The target is a PIN domain-containing protein from the archaeal family Sulfolobaceae. The site is a patch of helices and neighbouring loops that mixes hydrophobic and charged side chains. The binder is an 82-residue minibinder.

Target sequence: MIVDTGVLIEYINEAGKYHEKVRKLIESSTSLFVTPITLSEVLYVSYRVYREAGLNDANDYAKEFVEWLSSKLKVTEINHEIVIKAGEIKKKYGIALPDCYVIATADYLKDKALFKKEKEIIQAPDRIRKELGDIITFIDEI

Starting binder: RRKELTEQILISKEYGKRYADDPELKAKQADFANAALEYIVEAPDDGDDESDDPDINQLWDDAQTAFAAFMVVAERLAARDQ

Structure prediction before any mutation:
């Protein structure tokens, strides 16, 4: 599965509803993939989480988390086919470009794109949800 | 807004440690942690006041509602221990 930022952030959201499921998922032997773009997004989101938790040196904690994720997950390569597909998804459905790369990478690898909740991508019309539903899965479905 | 949220997060952690075995408190703590995370992800870094974006203000209100619900349970537990 290719995992998005919202899923990975739950690893550091220790009191959160999804924390234990995400912890077990990342710490298992299951092959999880992450795009380089998603890792950059995790850096600045985790920085915010650590800062709001009152930690000094929040950026250092965020860098350490991204480095640890890079050691636990398979970081995908971005090739020309994935670039074109991500752009086509953006054009057709209008979802955020990092999510387009998650979906395009999942399609390329013949795997699933794992998101935290439908809200992150549910803004697409019902037809578009139907067309992408075979690639996309959510943390509550697994 | 951010200073308030940081204080609320720290309060939630302290009560969560103190009453770690209470399932109602843990459920309300999770609701607050989820709502706070939604605000943290979406809010602009330079926005410590009310936003012009009604969606951001809704995320703030949701986090405040969840914290208030958490505090009802936390204060009830603290009063029981008196």
């Amino acid at each position: 599965m290719i995992v998005d930022t919202g899923v990975l952030i739950e690893y550091i959201n220790e009191a959160g509803k999804y924390h234990e499921k995400v912890r077990k998922l990342i710490e298992s032997s299951t092959s999880l993939f992450v795009t380089p773009i998603t890792l950059s997004e995790v850096l600045y989101v985790s920085y915010r989480v650590y800062r709001e938790a009152g930690l000094n040196d929040a950026n250092d904690y965020a860098k350490e988390f991204v480095e640890w994720l890079s050691s636990k997950l398979k970081v995908t390569e971005i090739n020309h086919e994935i670039v074109i597909k991500a752009g086509e998804i953006k054009k057709k459905y209008g979802i955020a470009l990092p999510d387009c790369y998650v979906i395009a990478t999942a399609d390329y690898l013949k795997d699933k794109a794992l998101f935290k909740k439908e809200k992150e991508i549910i803004q697409a019309p019902d037809r578009i949800r139907k067309e992408l539903g075979d690639i996309i899965t959510f943390i509550d479905e697994i | 807004r951010r200073k308030e949220l940081t204080e609320q997060i720290l309060i939630s952690k302290e009560y969560g440690k103190r009453y770690a075995d209470d399932p109602e408190l843990k459920a309300k703590q999770a609701d607050f942690a989820n709502a706070a995370l939604e605000y943290i992800v979406e809010a602009p870094d330079d926005g410590d006041d009310e936003s012009d974006d009604p969606d951001i203000n809704q995320l703030w209100d949701d986090a405040q509602t969840a914290f208030a619900a958490f505090m009802v349970v936390a204060e009830r537990l603290a009063a029981r221990d008196q």

Every structure and binding outcome here comes from prediction, not measurement.

## Step 1: Position 38

The first substitution is E to R at position 38, in the binder's second helix, where E38 forms salt bridges with target K116 and K117. Relative to the starting design, predicted binding deteriorates sharply. No reliable complex emerges, plausibly because the charge reversal removes an attraction this design depends on.

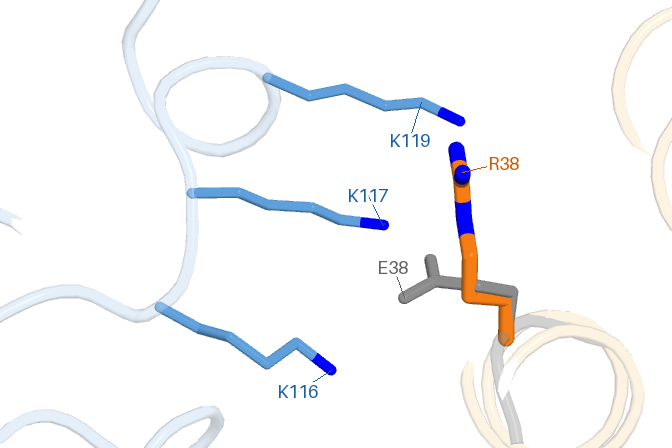
E to R at position 38, overlaid on the earlier pose near target K116, K117 and K119, with the old side chain gray, the new one orange and target residues blue. Here and below, any dashes link polar atoms that lie close in one sampled model; only those that persist from model to model count as bonds in the text.

## Step 2: Position 29

Binder Q29, in the second helix, rests against target A15. In the variant with Q to Y at position 29, modelled recognition is far poorer. Its placement is uncertain, and tyrosine may be too large here.

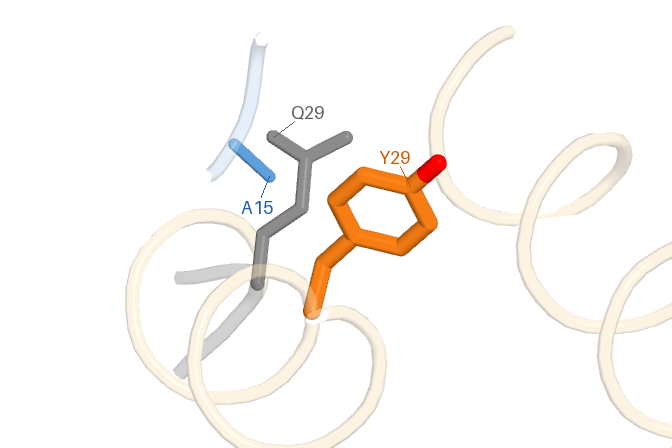
Q to Y at position 29, beside target A15.

## Step 3: Positions 2, 33 and 45

This step combines R to E at position 2, A to S at position 33 and D to W at position 45. First-helix R2 pairs with target E52, A33 touches target A15, and loop residue D45 pairs with target R48 and R51.

According to the prediction, the binder becomes much worse at holding the target, with no dependable arrangement. Lost charge pairing is a likely cause, but no single substitution can be blamed.

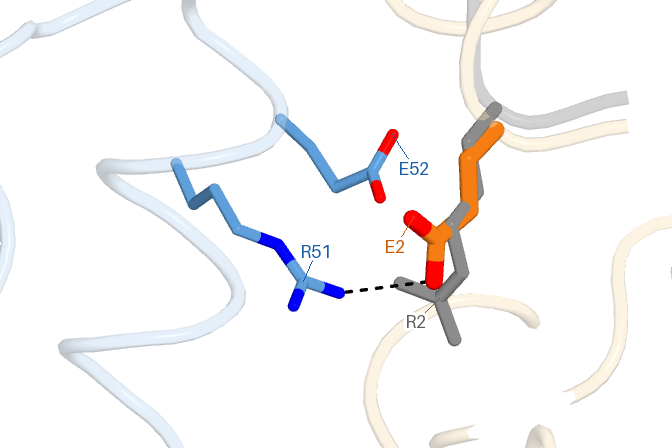
R to E at position 2, near target R51 and E52.

## Step 4: Positions 13 and 40

Next come K to R at position 13 and I to L at position 40. First-helix K13 has no lasting target contact. Second-helix I40 lies against target R48, V49 and E52, and its backbone hydrogen-bonds to R48.

Predicted binding deteriorates severely, leaving the complex unresolved. Leucine's different branching may fit poorly, though it is not tested alone.

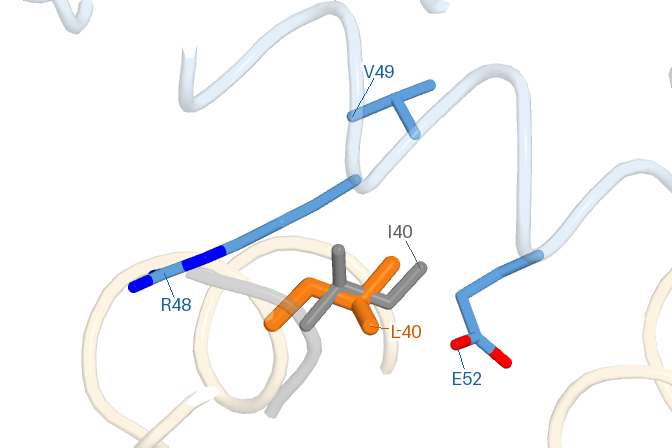
I to L at position 40, among target R48, V49 and E52.

## Step 5: Positions 2 and 9

The substitutions are R to A at position 2 and I to R at position 9, where both original first-helix residues lean on target E52. Modelled recognition is far poorer, with no trustworthy placement. Losing the R2 salt bridge, the binder's I9 packing, or both could explain this.

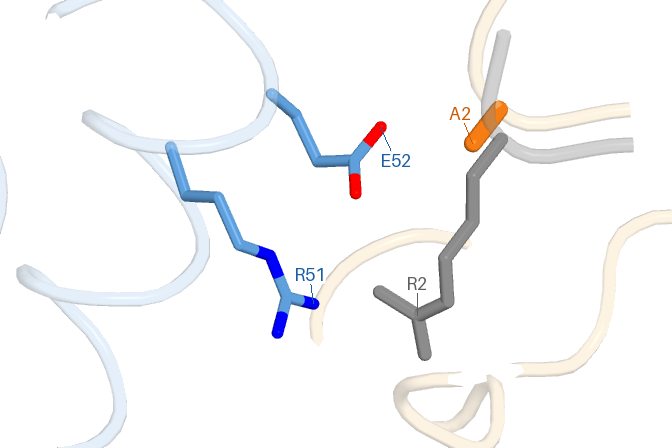
R to A at position 2, near target R51 and E52.

## Step 6: Position 11

I to T at position 11 alters a first-helix residue with no consistent target contact. The prediction makes the binder about as good as before at holding the target. Threonine also stays clear of the interface, which probably explains the tolerance. The starting sequence remains the working design.

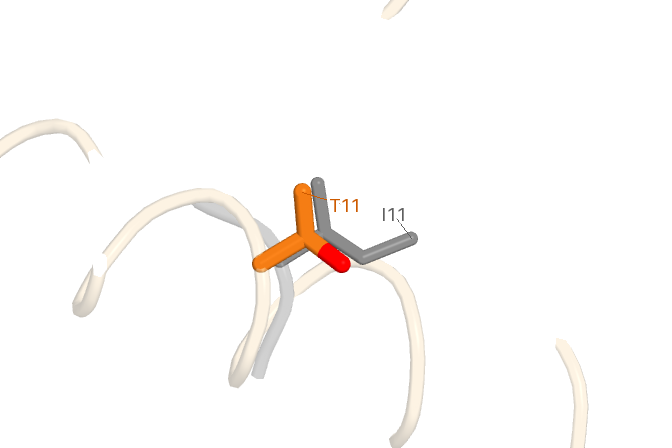
I to T at position 11, with no target residue close enough to draw.

## Step 7: Position 37

L to F at position 37 replaces a second-helix leucine nestled against target I9 and N13. Relative to the working design, predicted binding deteriorates.

Phenylalanine additionally reaches target I12 and V49, and new hydrogen bonds form elsewhere. However, binder Q29 and A33 lose target A15, and binder N34 loses the backbone of target K17. The larger ring seems to shift the helix, so L37 stays.

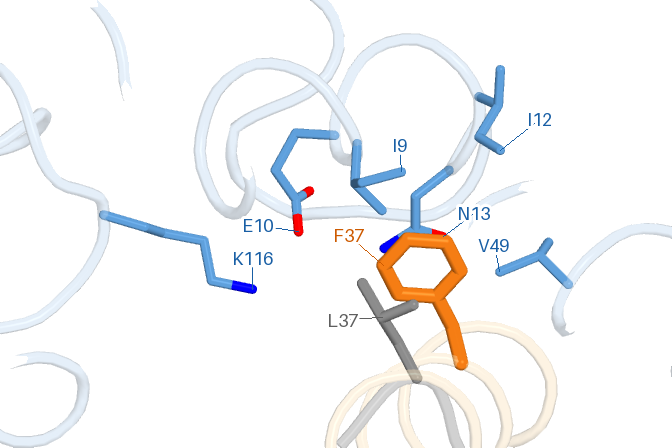
L to F at position 37, near target I9, I12, N13 and V49.

## Step 8: Positions 13 and 43

K to R at position 13 is paired with A to I at position 43. K13 lacks a steady contact, while the backbone of loop residue A43 hydrogen-bonds to target R48. In this variant modelled recognition is better, and it becomes the working design.

R13 grazes target A53, and I43 brushes target R48, R51 and E52. Binder V41 gains packing against target V45, while hydrogen bonds from binder T6 and I40 are lost. These mixed changes do not clearly explain the gain.

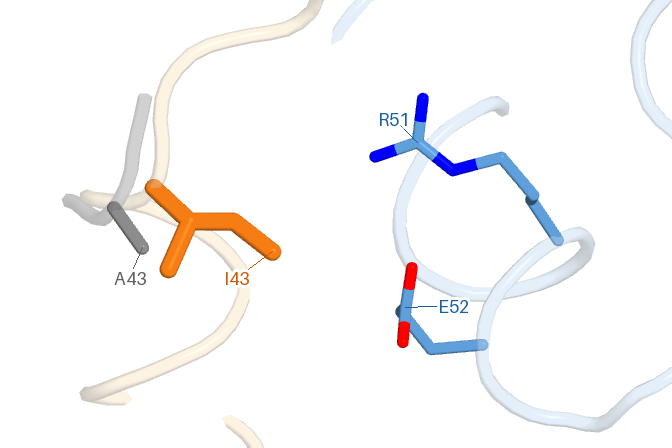
A to I at position 43, near target R51 and E52.

## Step 9: Positions 37, 40 and 43

This step makes L to Y at position 37, I to D at position 40 and I to Y at position 43. L37 contacts target I9 and N13, I40 covers target R48, V49 and E52, and I43 makes only glancing contact.

The binder is predicted to hold the target far less well, and finds no convincing placement. Aromatic bulk, or an acid beside target V49 and E52, could be responsible.

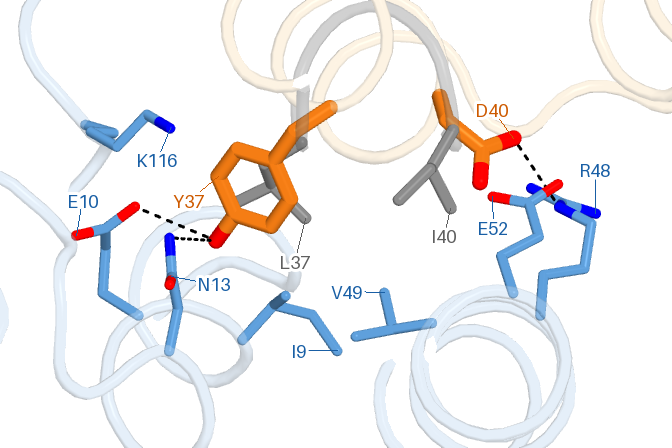
L to Y at position 37 and I to D at position 40, near target I9, N13, R48, V49 and E52.

## Step 10: Position 38

E to R at position 38 is tried in the updated working design, where E38 still pairs with target K116 and K117. Predicted binding deteriorates steeply. The complex is again uncertain, suggesting that this design also needs those salt bridges.

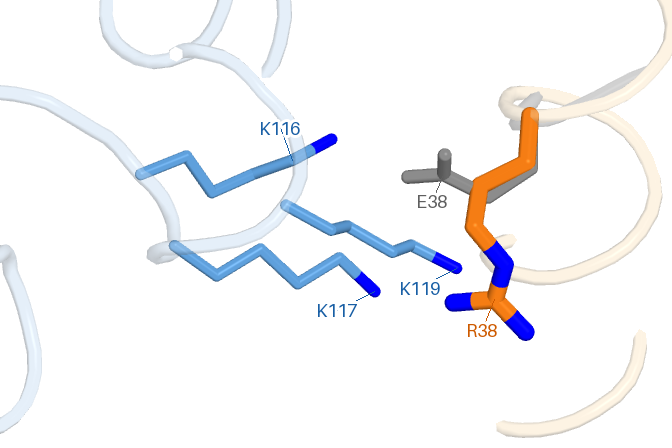
E to R at position 38, overlaid on the earlier pose near target K116, K117 and K119.

## Step 11: Positions 30 and 33

A to P at position 30 accompanies A to I at position 33, both in the second helix. A30 skims target A15, G16 and K17, and A33 sits against A15. Modelled recognition is far poorer, without a settled complex. Proline may disrupt the helix, and isoleucine may crowd the target loop.

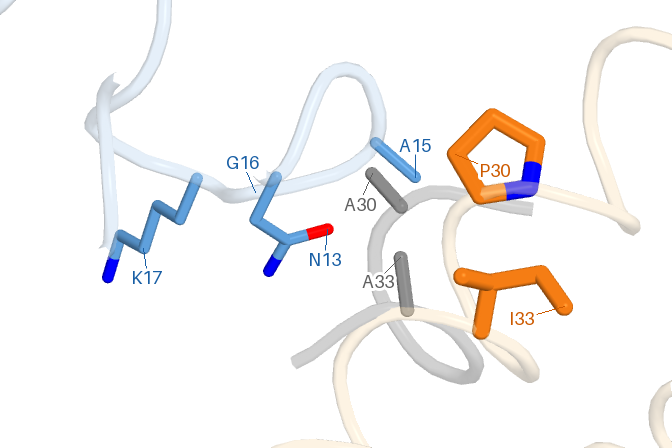
A to P at position 30 and A to I at position 33, near target N13, A15, G16 and K17.

## Step 12: Positions 30 and 45

Here the substitutions are A to M at position 30, which skims that same loop, and D to Q at position 45, which forms a salt bridge with target R48. The prediction leaves the binder much worse at holding the target, with no reliable fit. Added bulk and lost charge are both plausible causes.

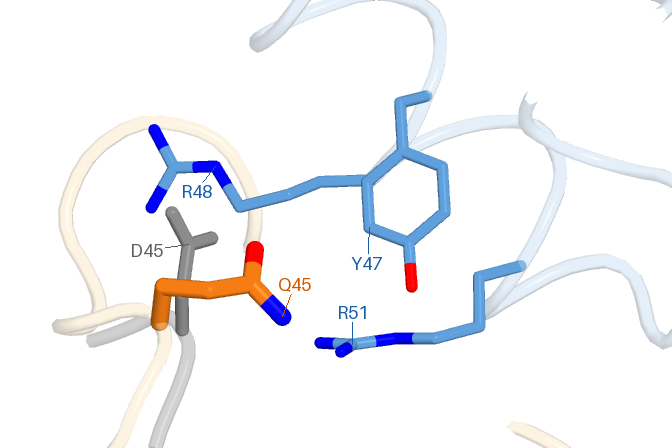
D to Q at position 45, near target Y47, R48 and R51.

## Step 13: Position 34

N to D at position 34 changes a second-helix residue that touches target K17 and hydrogen-bonds to its backbone. Predicted binding improves, and D34 joins the working design.

Aspartate keeps that bond, gains one to target N13 and settles against target G16. A carboxylate is a strong hydrogen-bond acceptor, which may outweigh repulsion from nearby target E10.

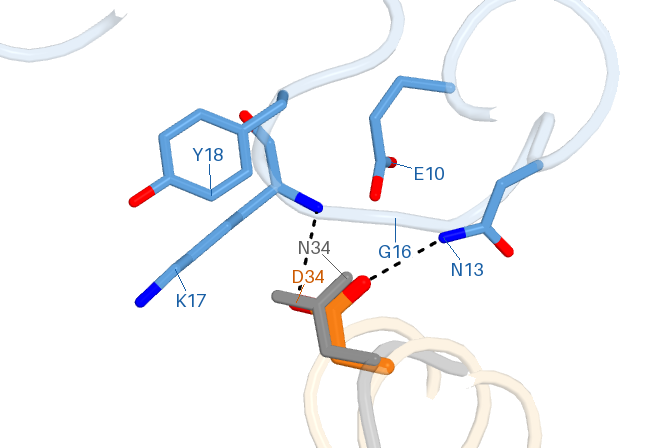
N to D at position 34, near target E10, N13, G16 and K17.

## Step 14: Position 38

E to R at position 38 is now tried alongside D34, again replacing salt bridges to target K116 and K117. Modelled recognition is essentially intact, and the working design keeps E38.

Arginine pairs with target E118, although it also approaches the positive target K17. D34, the only difference from step 10, may anchor the helix well enough to permit this exchange of partners.

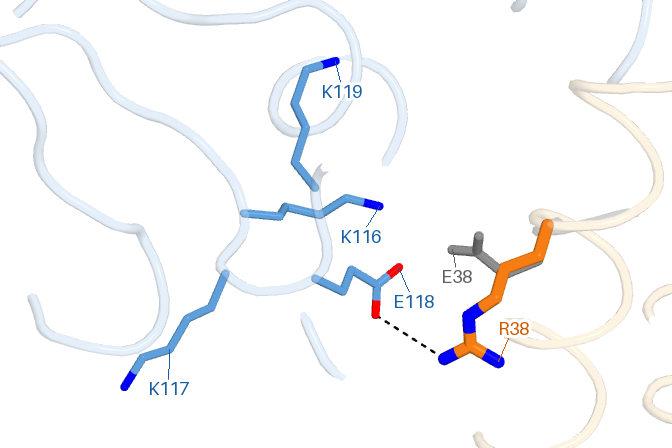
E to R at position 38, near target K116, K117, E118 and K119.

## Step 15: Positions 29, 38 and 43

This step combines Q to H at position 29, E to R at position 38 and I to A at position 43. Q29 touches target A15, E38 pairs with target K116 and K117, and I43 now rests against target E52. According to the prediction, the binder holds the target better, and all three substitutions enter the working design.

H29 keeps the A15 contact, R38 pairs with target E118, and A43 just reaches target R48. Since R38 alone is neutral, the gain probably involves the other substitutions, whose effects cannot be separated.

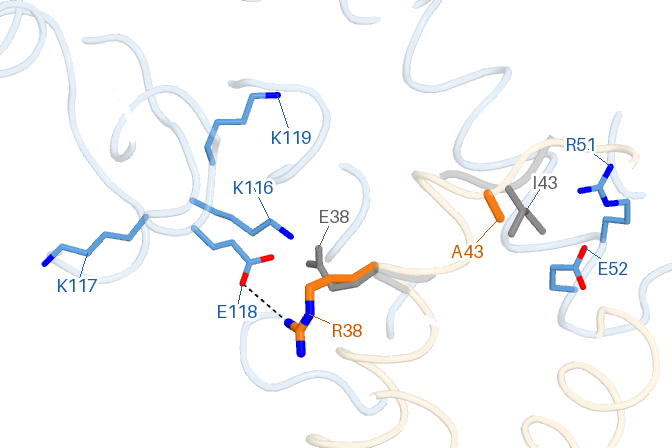
E to R at position 38 and I to A at position 43, near target R51, E52, K116, K117 and E118.

## Step 16: Position 30

A to I at position 30 enlarges a residue now lying against target G16. Predicted binding deteriorates greatly. Isoleucine contacts target K17 instead, while binder R38 loses target E118 and approaches the like-charged K117. The extra bulk appears to displace the helix.

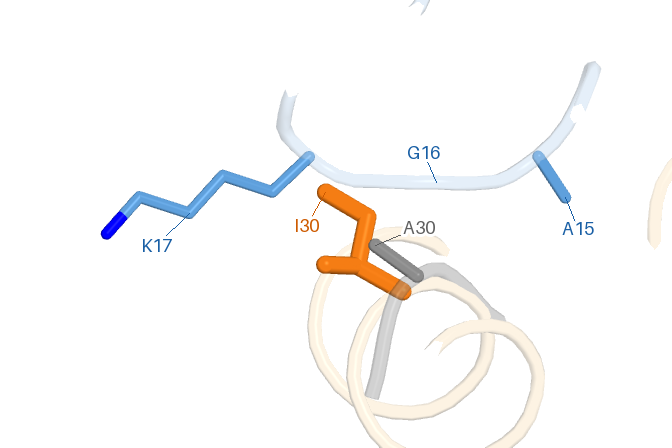
A to I at position 30, near target A15, G16 and K17.

## Step 17: Position 33

A to I at position 33 is tested alone, replacing the alanine against target A15. Modelled recognition is far poorer, and no credible complex forms. There seems to be little room for a branched side chain here.

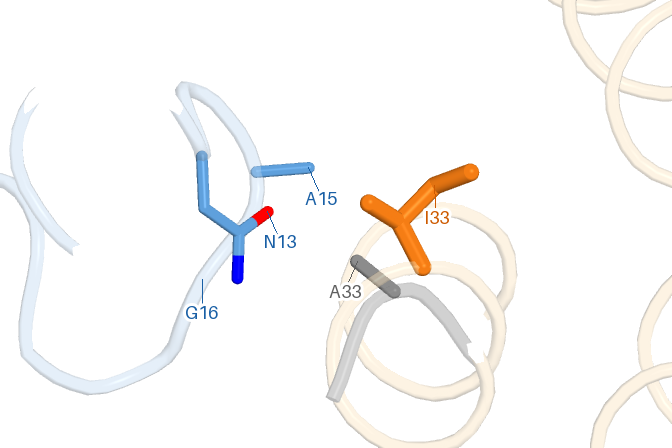
A to I at position 33, near target N13, A15 and G16.

## What the target wants

The best design comes from step 15 and differs from the start in carrying R13, H29, D34 and R38. It is predicted to bind far better, with a confidently modelled interface.

Final binder: RRKELTEQILISREYGKRYADDPELKAKHADFADAALRYIVEAPDDGDDESDDPDINQLWDDAQTAFAAFMVVAERLAARDQ

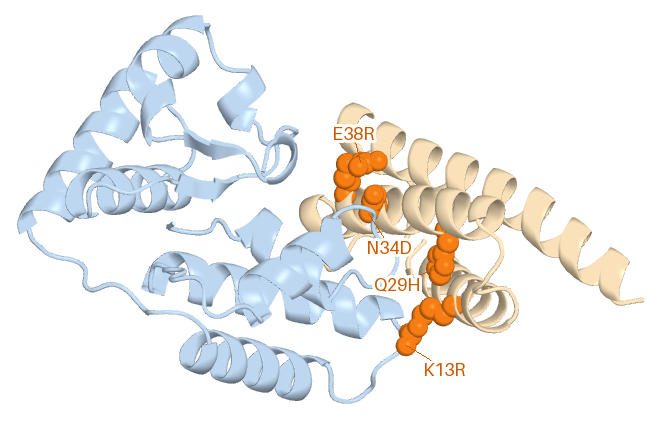
The final complex, with the target pale blue, the binder pale orange and side chains that differ from the start as orange spheres.

The predictions favor a close fit between the binder's second helix and the target's N13 to K17 loop: alanines at positions 30 and 33, and a hydrogen-bonding aspartate at 34. Histidine is accommodated at 29. Aliphatic L37 covers target I9 and N13, while I40 covers target R48, V49 and E52.

Around this core, binder R2, T6 and I9 meet target E52, the V41 backbone bonds to target R48, and acidic D45 pairs with target R48 and R51. Support for keeping positions 2, 9, 40 and 45 comes only from combined substitutions.

The predictions disfavor tyrosine at 29, bulk at 30 or 33, and aromatic rings at 37. Position 38 depends on context: glutamate suits target K116 and K117, while arginine, pairing with target E118, is tolerated only in the designs carrying D34.